FecR is an iron(III) dicitrate transmembrane sensor protein from Pseudomonadota, and the sequence used here may represent just one domain of it. The binding site combined an exposed strand, a neighboring helix and nearby loops.

Target sequence: MLTFHDAPLSEVVETLARYRSGVLRCDPAVADLRLSGTFPLGDPDAILQVIAQTLPITLRFITRYWVTLVPA

Starting minibinder, 73 residues: DESEYIGLIFRVKDKNGNIIYRYAILFPKGSSKKEIKEFKKIALRSIRKSKYKDKKIAKEIAKQIKKAFEKVQ

In silico complex, binder last:
């Protein structure tokens, strides 16, 4: 399980990138949004989806292996 | 839609209605009652270990977590 405690989104994205193939980037405009949470390690894409439901962000897929988190 | 996970999202608002804290819990669909209790325990432990300056926020989120897990089968 991954846990975050009022972490900036940039830190969350950096952590998730360790468990995901390809490129995962965080737009500077949303990098300082704060998130806390408890997430299973086995599916980083499920975590990204719940983050997009929790914060005012959208997942932008440049390719299926290159995702950027951007303002909603 | 066809997500294999249940996401629980918790928000705390200040007196002006601004969201000042967001918490999310993700766990697999079809988790057993035992597994759900373990996810709840992990989440509550995470909140207690939080470095929040305002412990009132931490207590409110913990209360919301407990209530939400009462509704989960």

All structures and binding effects here were estimated by modeling, and none was tested experimentally. Each mutant was compared with the parent, the best design up to that point.

## Mutant 1: L26T

The binder's L26, on its second strand, formed a backbone hydrogen bond with target T38 and packed against P40, A46, I47 and V50. With L26T, engagement with the target was predicted to be impaired. No reliable pose emerged; threonine was probably too short and polar for this hydrophobic patch.

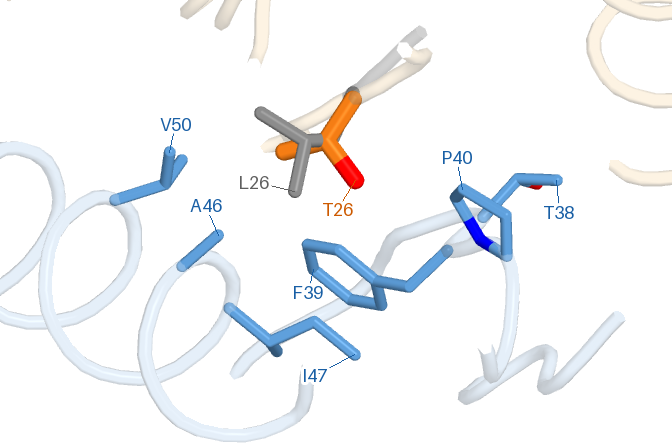
L26T beside target T38, P40, A46, I47 and V50, with the old side chain gray, the new one orange and target residues blue. Each close-up shows one of several predicted models, with close polar atoms joined by dashes; only those that persist from model to model count as bonds in the text.

## Mutant 2: Y23L and S46D

Binder Y23, also on the second strand, lay against target S36 and G37 and hydrogen-bonded to T38. S46, on the binder's helix, hydrogen-bonded to target H5. Together, the edits were a predicted setback for binding. The complex could not be modeled confidently, leaving it unclear whether the branched leucine or the added charge mattered more.

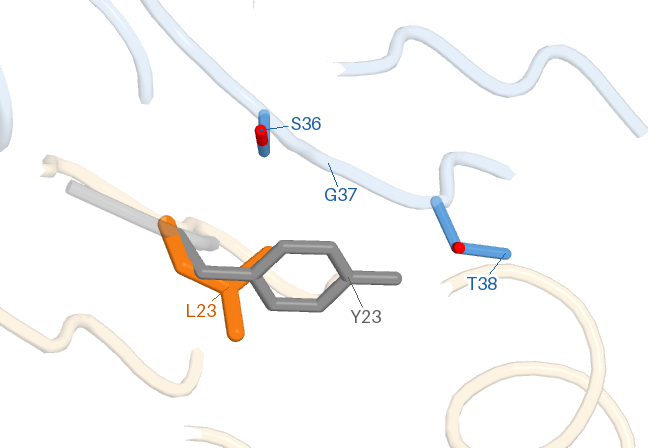
Y23L with target S36, G37 and T38.

## Mutant 3: Y5I, I25N and Y52T

On the binder's first strand, Y5 rested on target P40, D43 and A46. Its I25 grazed target T38, while loop residue Y52 touched target D6 and hydrogen-bonded to S36. In predicted binding, this mutant was a large step backward. It had no dependable pose, and losing two aromatic rings and a hydrophobic strand residue at once left several possible causes.

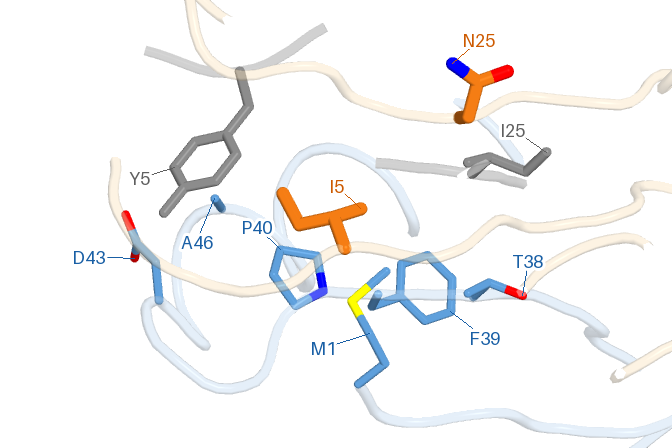
Y5I and I25N, overlaid on the parent's pose, near target T38, P40, D43 and A46.

## Mutant 4: G7R, Y23W and L26I

Binder G7, on the first strand, barely reached target V50. Y23 lay along the target's S36 to T38, and L26 filled the patch around I47. These edits were expected to weaken engagement. The pose was uncertain, but arginine might have been unwelcome beside nonpolar V50, tryptophan too bulky, or isoleucine the wrong shape.

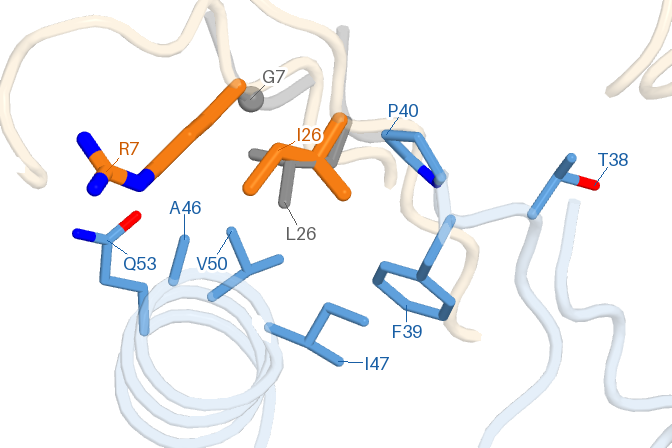
L26I and G7R near target P40, A46, I47, V50 and Q53.

## Mutant 5: Y21H and A43L

The binder's Y21, on the second strand, packed against and hydrogen-bonded to target S36, while its helix residue A43 brushed target T38. The pair was a setback for modeled binding. With no trustworthy pose, the contacts offered no explanation, and the parent stayed.

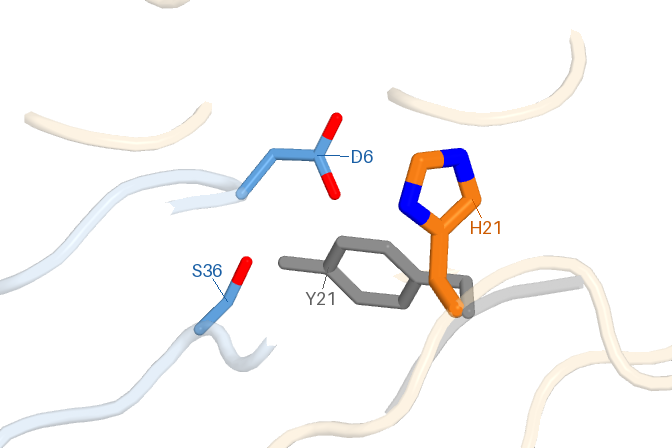
Y21H with target D6 and S36.

## Mutant 6: D1S and L26M

D1, at the binder's N-terminus, had no stable target contact, whereas L26 sat among target P40, A46, I47 and V50. The mutant was a predicted improvement and became the parent.

S1 remained free. M26 kept leucine's contacts, including the backbone bond to target T38, and also reached target F39. Its longer, flexible side chain plausibly filled the patch better, although D1S may have contributed.

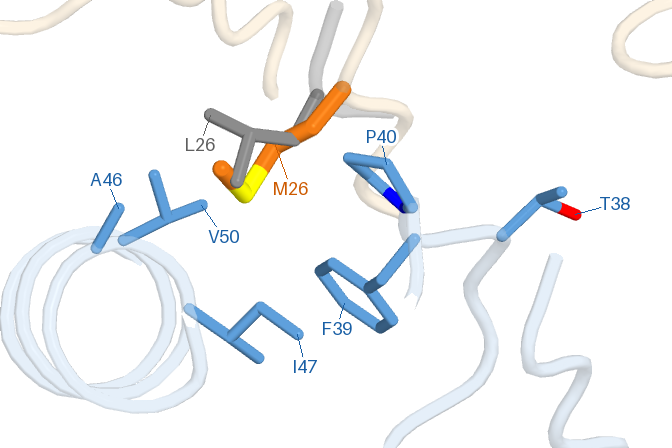
L26M among target T38, F39, P40, A46, I47 and V50.

## Mutant 7: Y5I

Binder Y5 covered target P40, D43 and A46, where a loop led into the helix. With Y5I alone, engagement was predicted to fall sharply. No convincing pose remained, suggesting that hydrophobicity could not substitute for tyrosine's broad ring and reach. This edit could have accounted for mutant 3's result by itself.

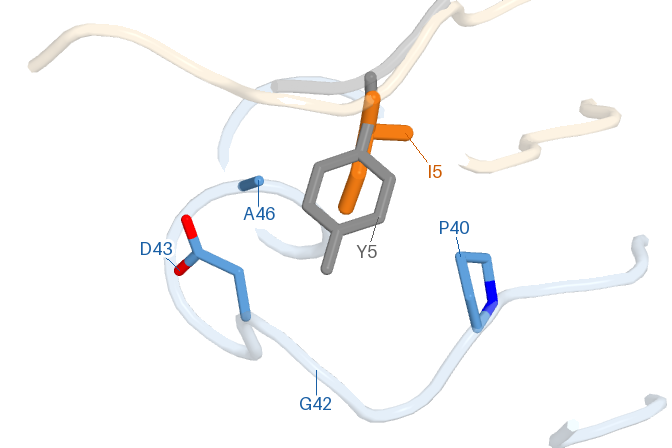
Y5I with target P40, G42, D43 and A46.

## Mutant 8: M26P and S46N

Binder M26 supplied both hydrophobic packing and a backbone bond to target T38; the binder's S46 had no persistent contact in this parent. The edits were a major setback for predicted binding, with no reliable pose. Proline was the likelier cause, since it lacks the backbone NH used in strand pairing, but it was not tested alone.

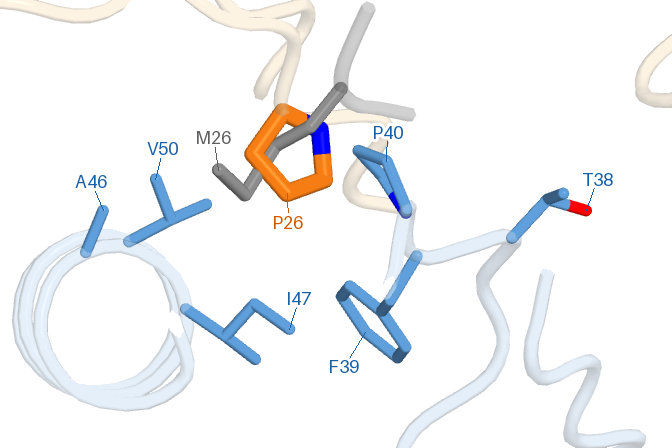
M26P beside target T38, F39, P40, I47 and V50.

## Mutant 9: Y5D and R11M

Binder Y5 leaned on target P40, D43 and A46, and R11, farther along the first strand, hydrogen-bonded to the backbone of target Q53. Modeled binding fell far behind the parent's, and the pose was uncertain. Aspartate removed the ring and may have repelled target D43, while methionine could not replace arginine as a hydrogen-bond donor.

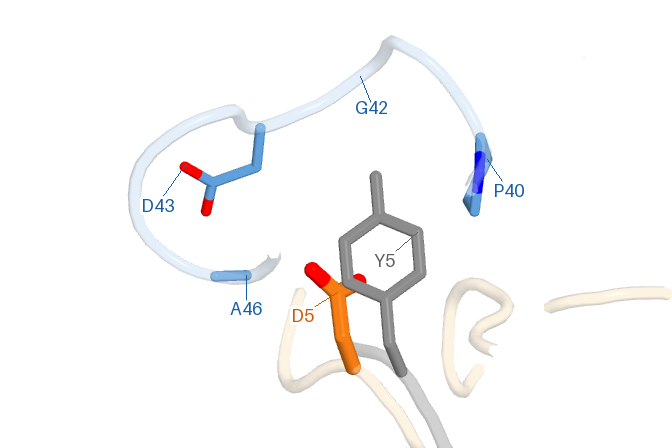
Y5D with target P40, G42, D43 and A46.

## Mutant 10: I9L and Y23K

I9, on the binder's first strand, packed against V50, Q53 and T54 of the target helix. Binder Y23 covered target S36 and G37 and bonded to T38. Engagement was expected to be severely impaired. No confident pose was found, so altered packing on the helix and a new charge against the strand both remained possible reasons.

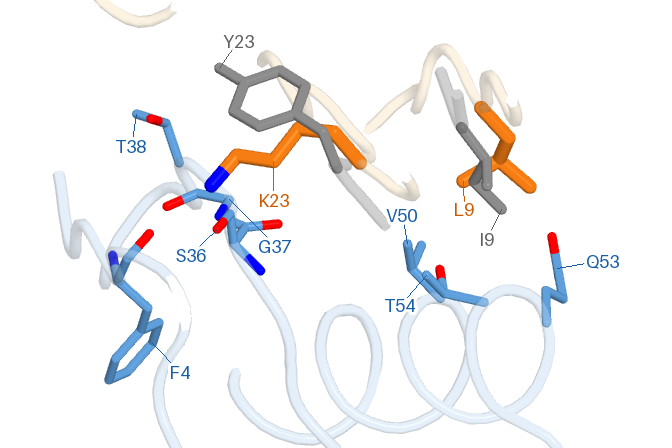
Y23K and I9L, overlaid on the parent's pose, near target S36, G37, T38, V50, Q53 and T54.

## Mutant 11: G7V and Y52T

Neither G7 nor Y52 of the binder held a steady target contact in this parent. Together, the edits improved predicted binding, and both were carried forward.

V7 packed against target V50, which binder I9 stopped touching, and binder Y5 gained a hydrogen bond to target D43. T52 made no lasting contact. Valine suits strands and offered a small nonpolar surface, making it the likelier contributor, though neither edit was isolated.

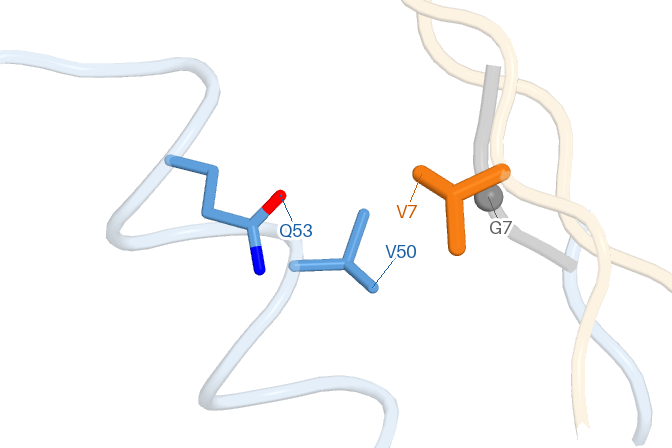
G7V with target V50 and Q53.

## Mutant 12: Y23M

Binder Y23 still packed on target S36 and G37 and hydrogen-bonded to T38. In computed binding, Y23M was a step forward, giving a new parent.

M23 kept the packing without the hydrogen bond. Binder R22 gained contact with target P56, and A24 with T54, while I25 lost its packing on T38. A slender, uncharged side chain may have let the strands settle together, consistent with the poorer mutants carrying leucine, tryptophan or lysine here.

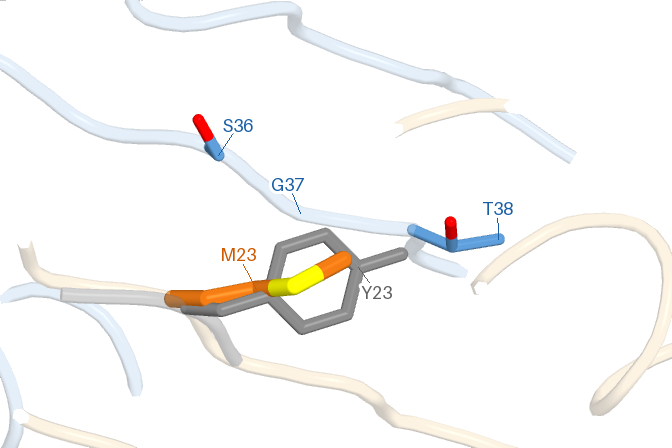
Y23M with target S36, G37 and T38.

## Mutant 13: F39Y and A43F

On the binder's helix, F39 touched target M1 and A43 had no regular partner. These edits were predicted to impair engagement and were dropped.

Y39 still touched target M1, and F43 reached target G37 and T38. However, binder M23 lost G37 and binder I42 lost T38, so the new ring may simply have displaced useful packing.

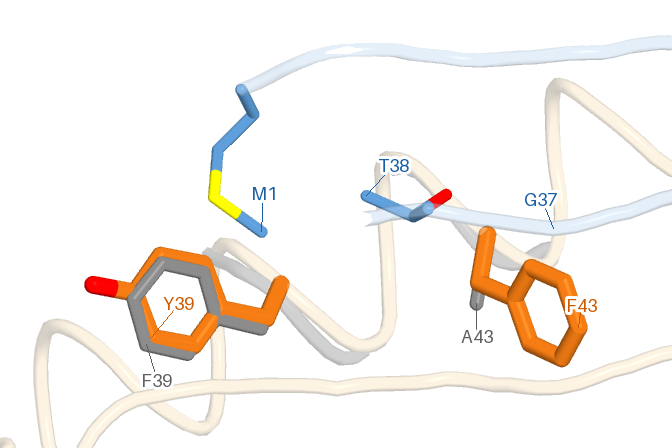
A43F and F39Y with target M1, G37 and T38.

## Mutant 14: I25Y, R45K and S46H

Binder I25 only skimmed target T38, and R45, on the binder's helix, had no steady contact. Its neighbor S46 now hydrogen-bonded to target H5 and the backbone of F4. The trio was a predicted gain for binding and was kept.

Y25 packed on target G37 and T38, H46 packed on target H5, S36 and G37, and K45 stayed uninvolved. Binder Y21 and M23 lost their contacts with S36. The two new rings may have covered the target strand well enough to outweigh those losses.

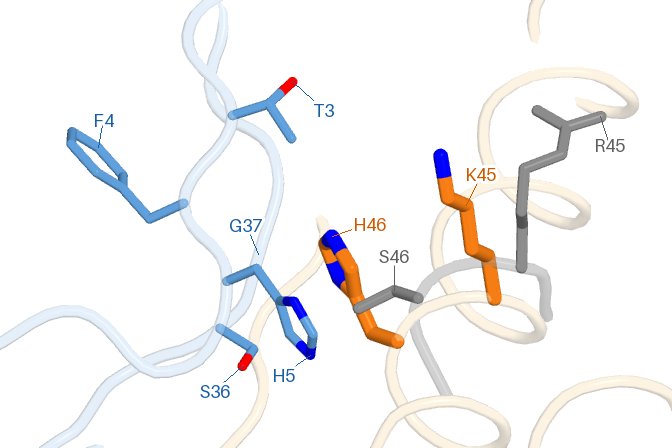
S46H and R45K, with the old binder overlaid on the new pose, near target F4, H5, S36 and G37.

## Mutant 15: K49E

K49, on the binder's helix, made only glancing contact with target H5. In predicted binding, K49E was neither a gain nor a loss, so the parent stayed. E49 touched H5 just as lightly, suggesting that charge mattered little at this fringe position.

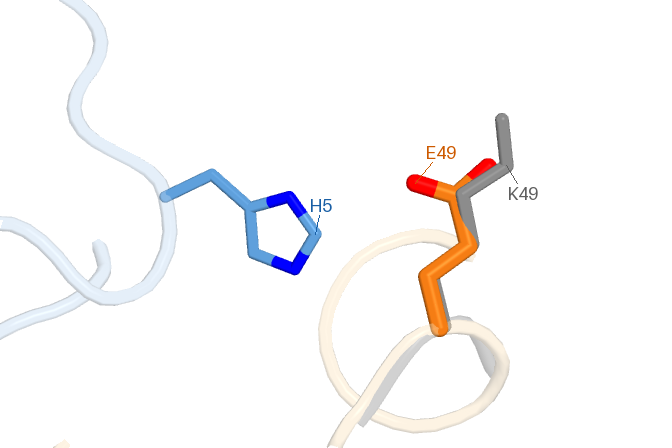
K49E with target H5.

## Mutant 16: E2I and Y21K

Neither E2, in the binder's N-terminal loop, nor its Y21 had a stable target contact by now. The edits were expected to enhance engagement, and this mutant became the parent.

I2 packed on target V50, K21 formed a salt bridge with target D6, and binder S1 gained a backbone hydrogen bond to target D43. Added hydrophobic cover and complementary charge could both have helped.

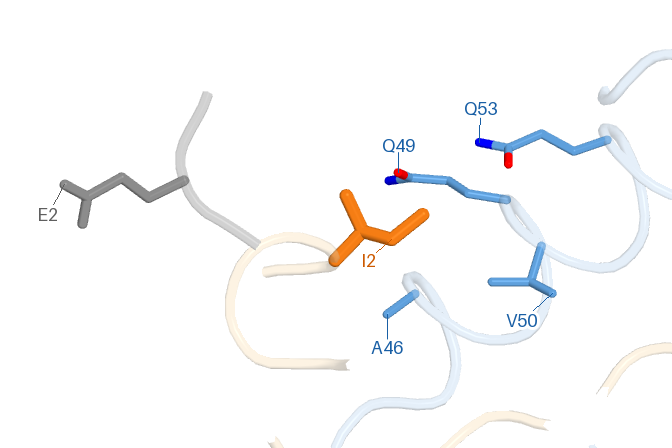
E2I, with the old binder overlaid on the new pose, near target A46, Q49, V50 and Q53.

## Mutant 17: R22M and I42F

Binder R22 paired its backbone with target S36, hydrogen-bonded to the backbone of T54, and packed on T54, L55 and P56. I42, on the binder's helix, touched target T38. Together, the edits were a large setback for predicted binding.

M22 retained the pairing and packing but lost the bond to T54, and F42 touched target M1 instead of T38. Binder H46 traded its backbone bond with target H5 for a bond to F4's backbone, while I2 and M23 gained packing. Losing arginine's hold on the end of the target helix may have been costly, but I42F could share the blame.

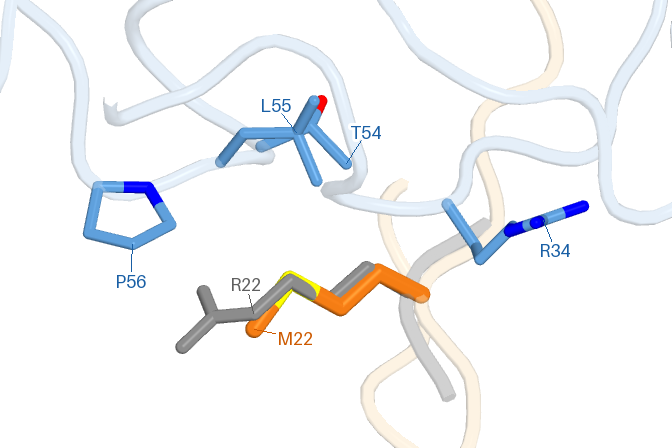
R22M with target R34, T54, L55 and P56.

## What the target wants

Mutant 16 was the best design overall, with a confidently modeled interface and far better predicted binding than the start. It carried D1S, E2I, G7V, Y21K, Y23M, I25Y, L26M, R45K, S46H and Y52T.

Final sequence: SISEYIVLIFRVKDKNGNIIKRMAYMFPKGSSKKEIKEFKKIALKHIRKSKTKDKKIAKEIAKQIKKAFEKVQ

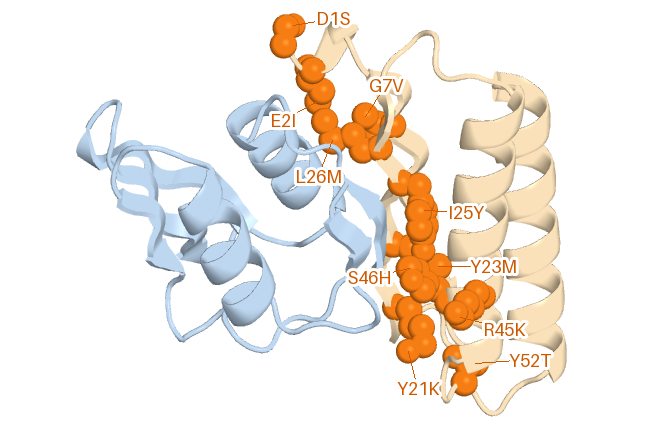
The final complex, with the target pale blue, the binder pale orange and side chains that differ from the start as orange spheres.

The predictions favor a binder that pairs with the target's S36 to T38 strand through the backbones of binder residues 22, 24 and 26. Against the target helix, they favor tyrosine at binder position 5, flexible methionine at 26, and aliphatic side chains at 2, 7 and 9. Arginines at 11 and 22 supplied hydrogen bonds to that helix's backbone.

Across the target strand, the models favor methionine at binder position 23, despite its lack of steady contacts in the final complex, rings at 25 and 46, and lysine at 21 facing target D6. Many of these preferences came from combined edits and remain tentative.

The predictions argue most directly against isoleucine at binder position 5 and threonine at 26. They also caution against proline in the pairing strand, negative charge beside target D43, and extra bulk at binder positions 42 and 43.